Here is our target, a RusA family crossover junction endodeoxyribonuclease from Alphaproteobacteria: MWPELPIEFNVVGTPVSAQSKNTRAKAEWQEKVLAAAQSEVGYERWALMEERLSVSMYYFPQDPMPGDVDNIVKLTLDALAPNIYTEDHLIDRILVQRFNPEVSFSFADPSDTLVEAMTIGSPVLYVCIDEAPLRDLAQ

And here is the nanobody we start from: EVQLVESGGGLVQPGRSLTLSCAASGSISDDDIMGWYRQAPGKQRELVAALMGDETKYADSVKGRFTISRDNAKNSIYLQMNSLRPEDTALYYCARIEIGVENGLYWGQGTQVTVSS

Co-folded model of the target and the binder:
Amino acid sequence: MWPELPIEFNVVGTPVSAQSKNTRAKAEWQEKVLAAAQSEVGYERWALMEERLSVSMYYFPQDPMPGDVDNIVKLTLDALAPNIYTEDHLIDRILVQRFNPEVSFSFADPSDTLVEAMTIGSPVLYVCIDEAPLRDLAQ
Amino acid sequence: EVQLVESGGGLVQPGRSLTLSCAASGSISDDDIMGWYRQAPGKQRELVAALMGDETKYADSVKGRFTISRDNAKNSIYLQMNSLRPEDTALYYCARIEIGVENGLYWGQGTQVTVSS
Repeated sequence: MWPELPIEFNVVGTPVSAQSKNTRAKAEWQEKVLAAAQSEVGYERWALMEERLSVSMYYFPQDPMPGDVDNIVKLTLDALAPNIYTEDHLIDRILVQRFNPEVSFSFADPSDTLVEAMTIGSPVLYVCIDEAPLRDLAQ
Repeated sequence: EVQLVESGGGLVQPGRSLTLSCAASGSISDDDIMGWYRQAPGKQRELVAALMGDETKYADSVKGRFTISRDNAKNSIYLQMNSLRPEDTALYYCARIEIGVENGLYWGQGTQVTVSS
């Protein structure tokens, strides 16, 4: 059975940059990401193999995040291949947004998983894997 | 170390059949995804067929013409390609995807299939 999209999960912790020299921290982050994703897909053993994908990441740091927001992306995406999607080239769209603690925000109609991310407390990374939008790009 | 060795490619006329084989050097679990991919010149590598346990998946362009199968005793998978068309011309790769522990995507070296009149 193919996993149903969207796949949503939360990763508790502070993302690690691919450029970090701390190889243990990088490995630990990737293990957390994969474990959270695997827990969500349950008994579904198929990876996404041909779908065009959009990956959205909302990061809620405990303290104002140092560095660039894109530091979140590479290790997190790498951890999901090939178990969740077989290859990175399936991803046509990446959204990443950081919500530092001092920022006020609200989501219109958040999913249960996103609500849970805000309930768990920071630091937490919300991840959503869905089909890449094709029709709406013309608008 | 897992090694995947493809064989069975060649030059064939449209409408003919070929069988590709992929032998794995190590044991293949029923929980692994085994697959065939292909890459035509100037195009991205694309899924052709995949197998996990008793489940199979096929690209729309090959459904009804290609059949993937597995022989666990020989640690091998096969791709039976019937009614070959010129657009099936590509380098065909065997792939193994280990699921459930650490990621593990393994590729063979590829075998060329050329369908030409």

The site is mostly loops. Along one, the binder's Ile33, Leu47, Ala50 and Met52 gather around the target's Trp46 and Met49. Along another, the binder's CDR3 meets the target's Pro82, Asn83 and Thr86, while Arg45 of the nanobody framework forms a salt bridge with the target's Glu87. Numbering runs sequentially along each chain and follows no antibody scheme.

Every structure and binding effect here is a computed estimate, presumably reasonable but never measured. Each step edits the best design so far, which we call the parent sequence, and is compared with it.

We begin in CDR3, with asparagine in place of Ile97 and proline in place of Ile99. Ile97 rests on the target's Pro82 and Thr86, while Ile99 only grazes its Arg45 and Asn83. The pair ranks worse, and no reliable complex emerges. Asparagine may spoil a hydrophobic contact, or proline may bend the loop; we cannot separate the two.

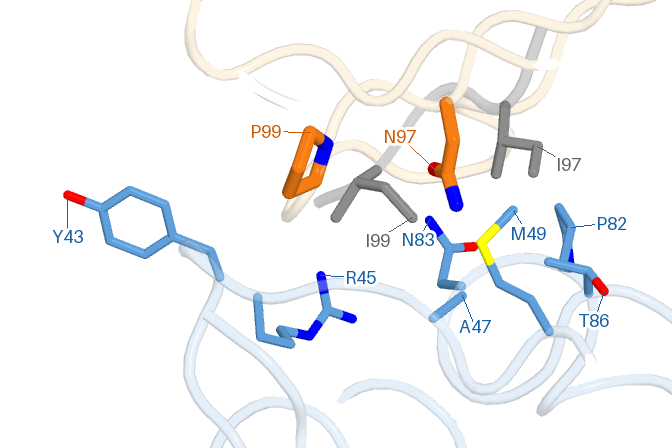
Asparagine in place of Ile97 and proline in place of Ile99 near the target's Pro82, Asn83 and Thr86, with old side chains gray, new ones orange and target residues blue. Throughout, dashed lines are the polar contacts of just the one model drawn; the text follows the consensus of the predictions, so the two can differ.

In CDR2, we try phenylalanine in place of Leu51 and asparagine in place of Glu55. Leu51 hardly reaches the target's Trp46, whereas Glu55 lies against it and hydrogen-bonds both to it and to the backbone of the target's Met1. These edits are predicted to diminish binding. The binder's placement becomes uncertain, perhaps because asparagine is too short for those bonds, though the bulkier phenylalanine could also matter.

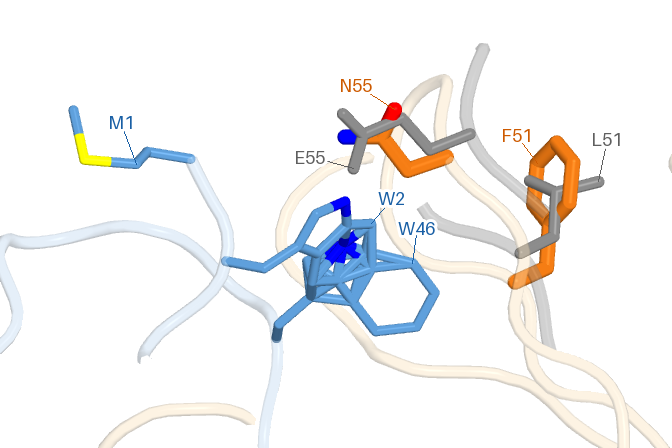
Phenylalanine in place of Leu51 and asparagine in place of Glu55, with the target's Met1, Trp2 and Trp46.

Now take lysine in place of Met52, a CDR2 residue that leans on the target's Arg45 and Trp46. This ranks better and becomes the parent sequence. Lysine keeps those contacts, reaches the target's Glu44 and hydrogen-bonds to the backbone of its Tyr43. Its long carbon chain probably stands in for methionine, while its positive tip suits a backbone carbonyl and an acidic neighbor.

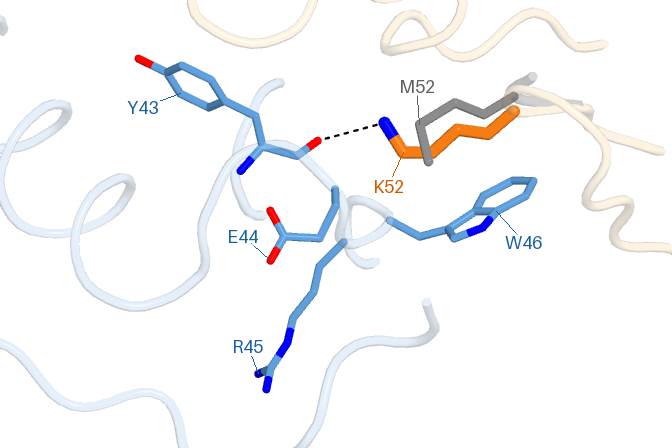
Lysine in place of Met52, beside the target's Tyr43, Glu44, Arg45 and Trp46.

What about glutamine in place of Lys52, against that same stretch from Tyr43 to Trp46? The variant is predicted to bind far more weakly, and has no dependable bound arrangement. Glutamine can donate hydrogen bonds too, so lysine's reach or charge seems to matter.

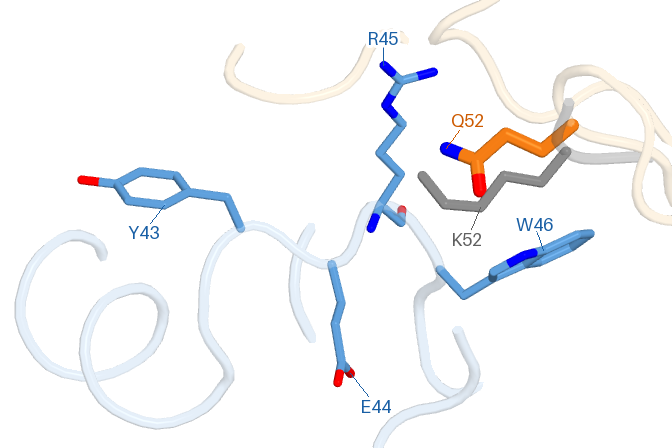
Glutamine in place of Lys52, with target residues Tyr43 through Trp46.

Back in CDR3, we put methionine in place of Gly104, which just brushes the target's Pro82. The edit is computed to be strongly unfavorable, leaving no trustworthy contacts to inspect. The loop may need glycine's flexibility, or may lack room for a side chain.

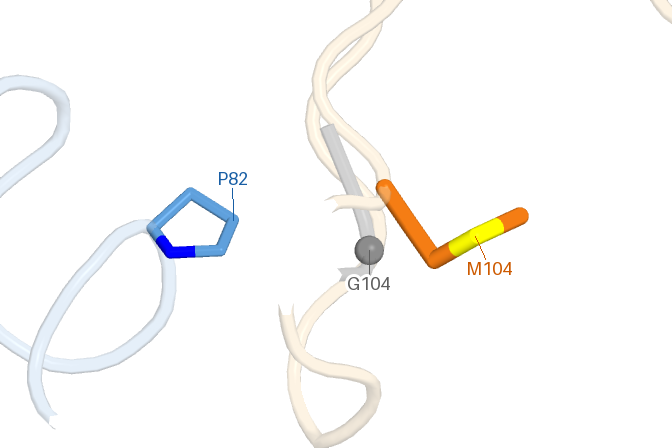
Methionine in place of Gly104, near the target's Pro82.

The next step puts tyrosine in place of Ile33, a CDR1 residue nestled against the target's Trp46, Ala47 and Met49. It ranks far worse, and the binder cannot be placed with confidence. A large ring probably overfills the space that isoleucine occupies.

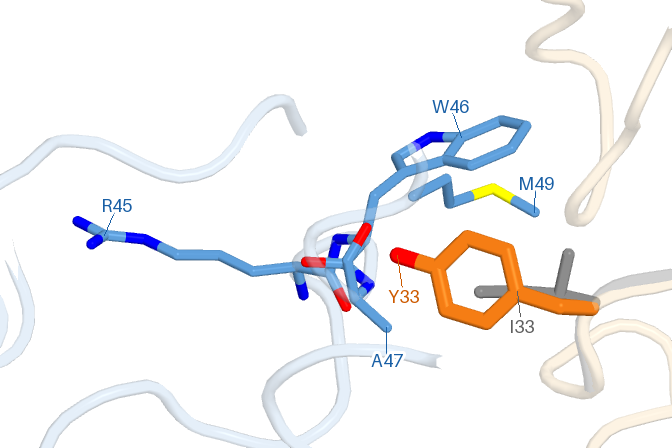
Tyrosine in place of Ile33, laid onto the earlier design's pose beside the target's Trp46, Ala47 and Met49.

We then try isoleucine in place of Leu51 and leucine in place of Ile99. In the parent sequence, Leu51 skims the target's Trp46 and Ile99 now rests on its Tyr43. Predicted binding is about the same, and we keep the parent. Ile51 still skims Trp46, while Leu99 grazes the target's Arg45 and Asn83. The binder's Lys57 gains a salt bridge to the target's Glu51, but Ile33 leaves the target's Ala47, and Lys52 loses its Tyr43 bond and Glu44 contact. Gains and losses may cancel, which also suggests that lysine's value goes beyond that hydrogen bond.

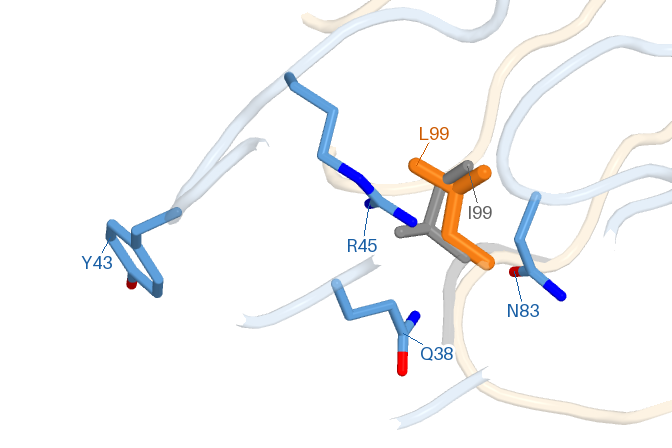
Leucine in place of Ile99, with the target's Tyr43, Arg45 and Asn83.

Consider lysine in place of Leu51, at the fringe of the target's Trp46, together with serine in place of Ile97, which covers its Pro82 and Thr86. This combination is predicted to diminish binding sharply, and yields no convincing complex. Both polar replacements of Ile97 accompany a loss, hinting that it should stay hydrophobic, but neither is tested alone.

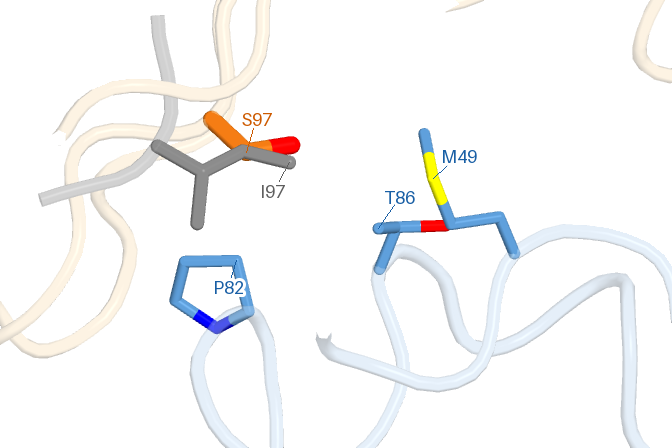
Serine in place of Ile97, near the target's Met49, Pro82 and Thr86.

Next comes alanine in place of Glu98, a CDR3 residue in faint contact with the target's Asn83. The variant ranks worse, with an uncertain binding geometry. So slight a contact does not explain the result; glutamate may help shape the loop.

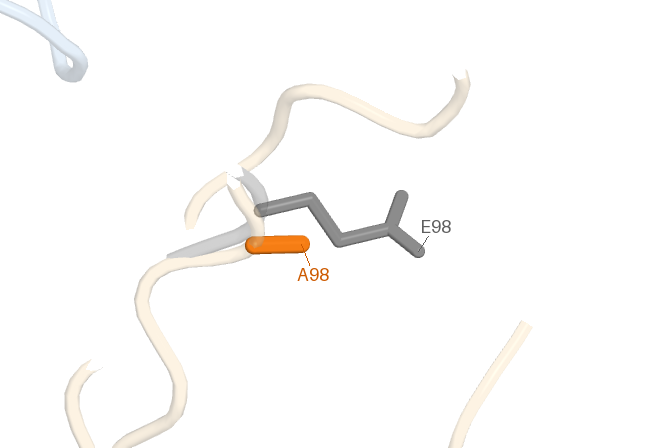
Alanine in place of Glu98, with no target residue close enough to draw.

Now we pair threonine in place of Asp31, in CDR1, with leucine in place of Ile99. Asp31 scarcely meets the target's Tyr43, while Ile99 lies against it. The ranking is essentially unchanged, so the parent sequence stays. Thr31 finds no steady partner, Leu99 settles on the target's Asn83, and Lys52 slips off the target's Glu44. Leucine seems to trade one contact for another of similar worth.

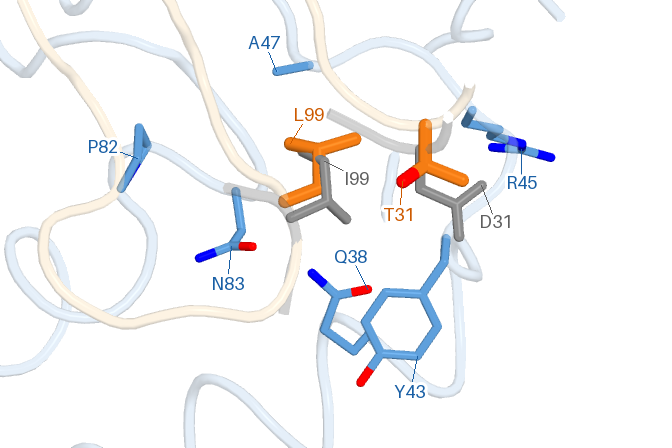
Threonine in place of Asp31 and leucine in place of Ile99, with the target's Tyr43, Arg45 and Asn83.

Farther along CDR3, we put arginine in place of Glu102, which sits close to Glu31 on a target helix. The edit is predicted to boost binding, and we carry it forward. Arg102 hydrogen-bonds to the target's Gln30 and lies along Gln30, Glu31 and Leu34. The likely gain is relief from repulsion between negative charges, plus a longer side chain to cover the helix.

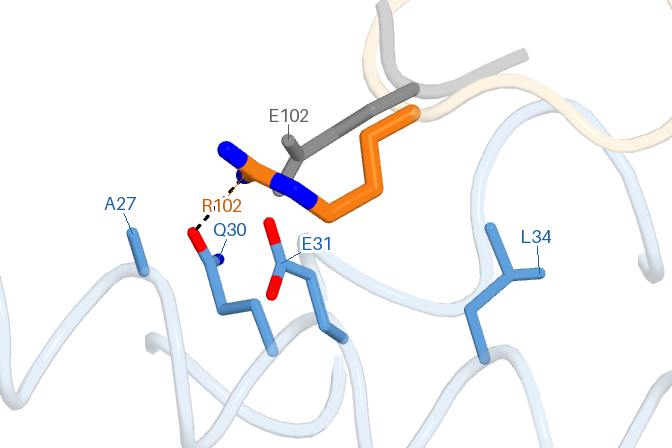
Arginine in place of Glu102, beside the target's Gln30, Glu31 and Leu34.

From this parent sequence, we try isoleucine in place of Lys52, which still bonds to the target's Tyr43 backbone and lines Glu44 through Trp46. The result is computed to be highly unfavorable, with no well-defined complex. Short, branched and uncharged, isoleucine presumably cannot follow that loop as lysine does.

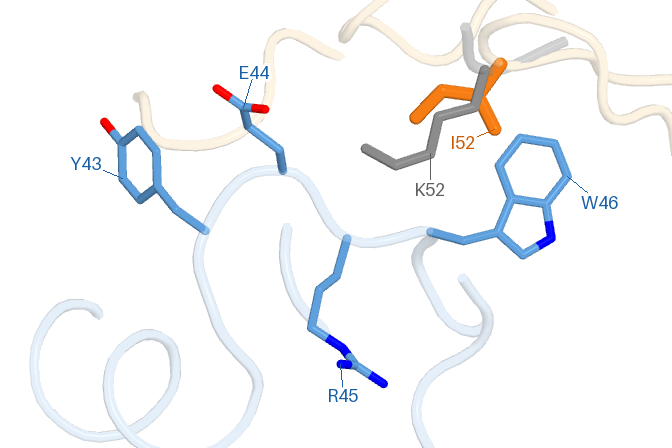
Isoleucine in place of Lys52, with target residues Tyr43 through Trp46.

Another step puts tryptophan in place of Asn103, a CDR3 residue lightly touching the target's Ala81 and Pro82. This design is predicted to bind much more weakly, and its position on the target is unresolved. As at neighboring Gly104, added bulk may crowd the approach to Pro82.

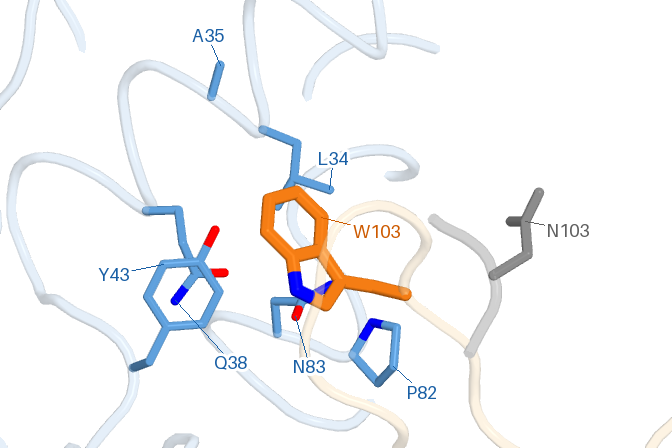
Tryptophan in place of Asn103, laid onto the earlier design's pose near the target's Leu34, Gln38, Pro82 and Asn83.

We turn to threonine in place of Asp31, now with phenylalanine in place of Ala50. Asp31 brushes the target's Tyr43, and Ala50, in CDR2, sits against its Trp46 and Met49. The pair ranks better, and both edits enter the parent sequence. Thr31 now rests on Tyr43, and Phe50 keeps alanine's partners. The ring plausibly covers that hydrophobic patch more fully. Threonine's earlier appearance in a neutral pair hints that phenylalanine matters more, but no variant isolates either edit.

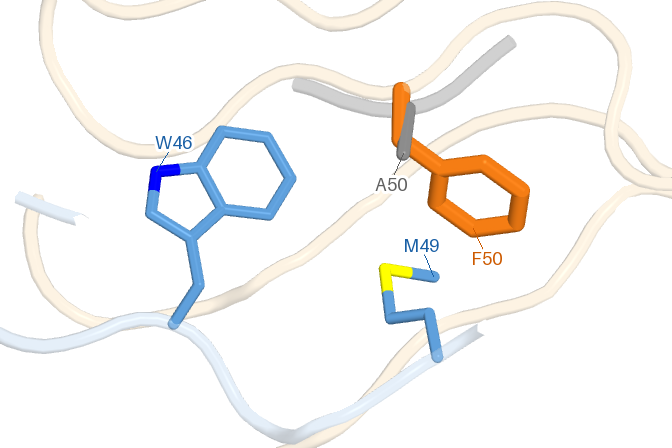
Phenylalanine in place of Ala50, against the target's Trp46 and Met49.

Then we put leucine in place of Glu55, the hydrogen-bond partner of the target's Met1 backbone and Trp46. It ranks far worse. Leu55 still lies against Trp46, but the hydrogen bonds are gone, so glutamate's polar end appears to supply something that packing cannot.

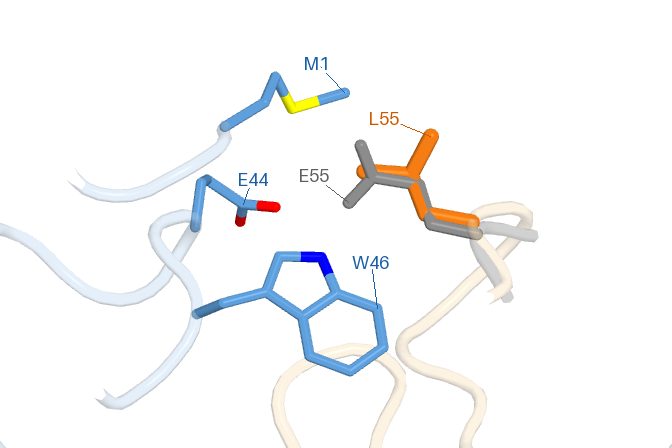
Leucine in place of Glu55, with the target's Met1, Glu44 and Trp46.

The best design overall therefore carries Thr31, Phe50, Lys52 and Arg102. It ranks far better than the start, and its interface is predicted with confidence.

Here is its sequence: EVQLVESGGGLVQPGRSLTLSCAASGSISDTDIMGWYRQAPGKQRELVAFLKGDETKYADSVKGRFTISRDNAKNSIYLQMNSLRPEDTALYYCARIEIGVRNGLYWGQGTQVTVSS

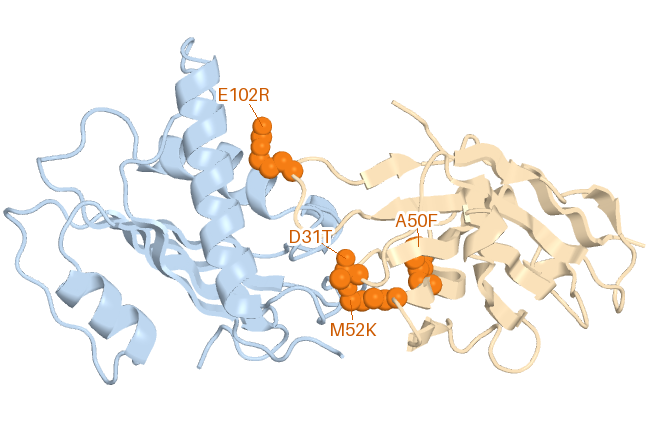
The whole final complex, with the target pale blue, the binder pale orange and the side chains that differ from the start as orange spheres.

So what does this target want? Around its Trp46 and Met49, the predictions favor fitted hydrophobic side chains: the binder's Ile33 and probably Phe50, the latter tested only alongside Thr31. Around that patch they favor long, charged side chains, with the binder's Lys52 along the target's Tyr43 to Trp46, and Glu55 bonding to its Met1 and Trp46. Facing the target's Glu31, they prefer arginine to glutamate at binder position 102.

At the other loop, the modelled interface relies on the binder's hydrophobic Ile97 and Leu105 against the target's Pro82, backbone bonds from Gly100 and Val101 to its Asn83, and the framework salt bridge to its Glu87. Binder positions 51 and 99 appear to accept either leucine or isoleucine. The predictions argue against extra bulk at 33, 103 and 104, glutamine or isoleucine at 52, removing the glutamate at 55 or 98 and, less certainly, a polar residue at 97.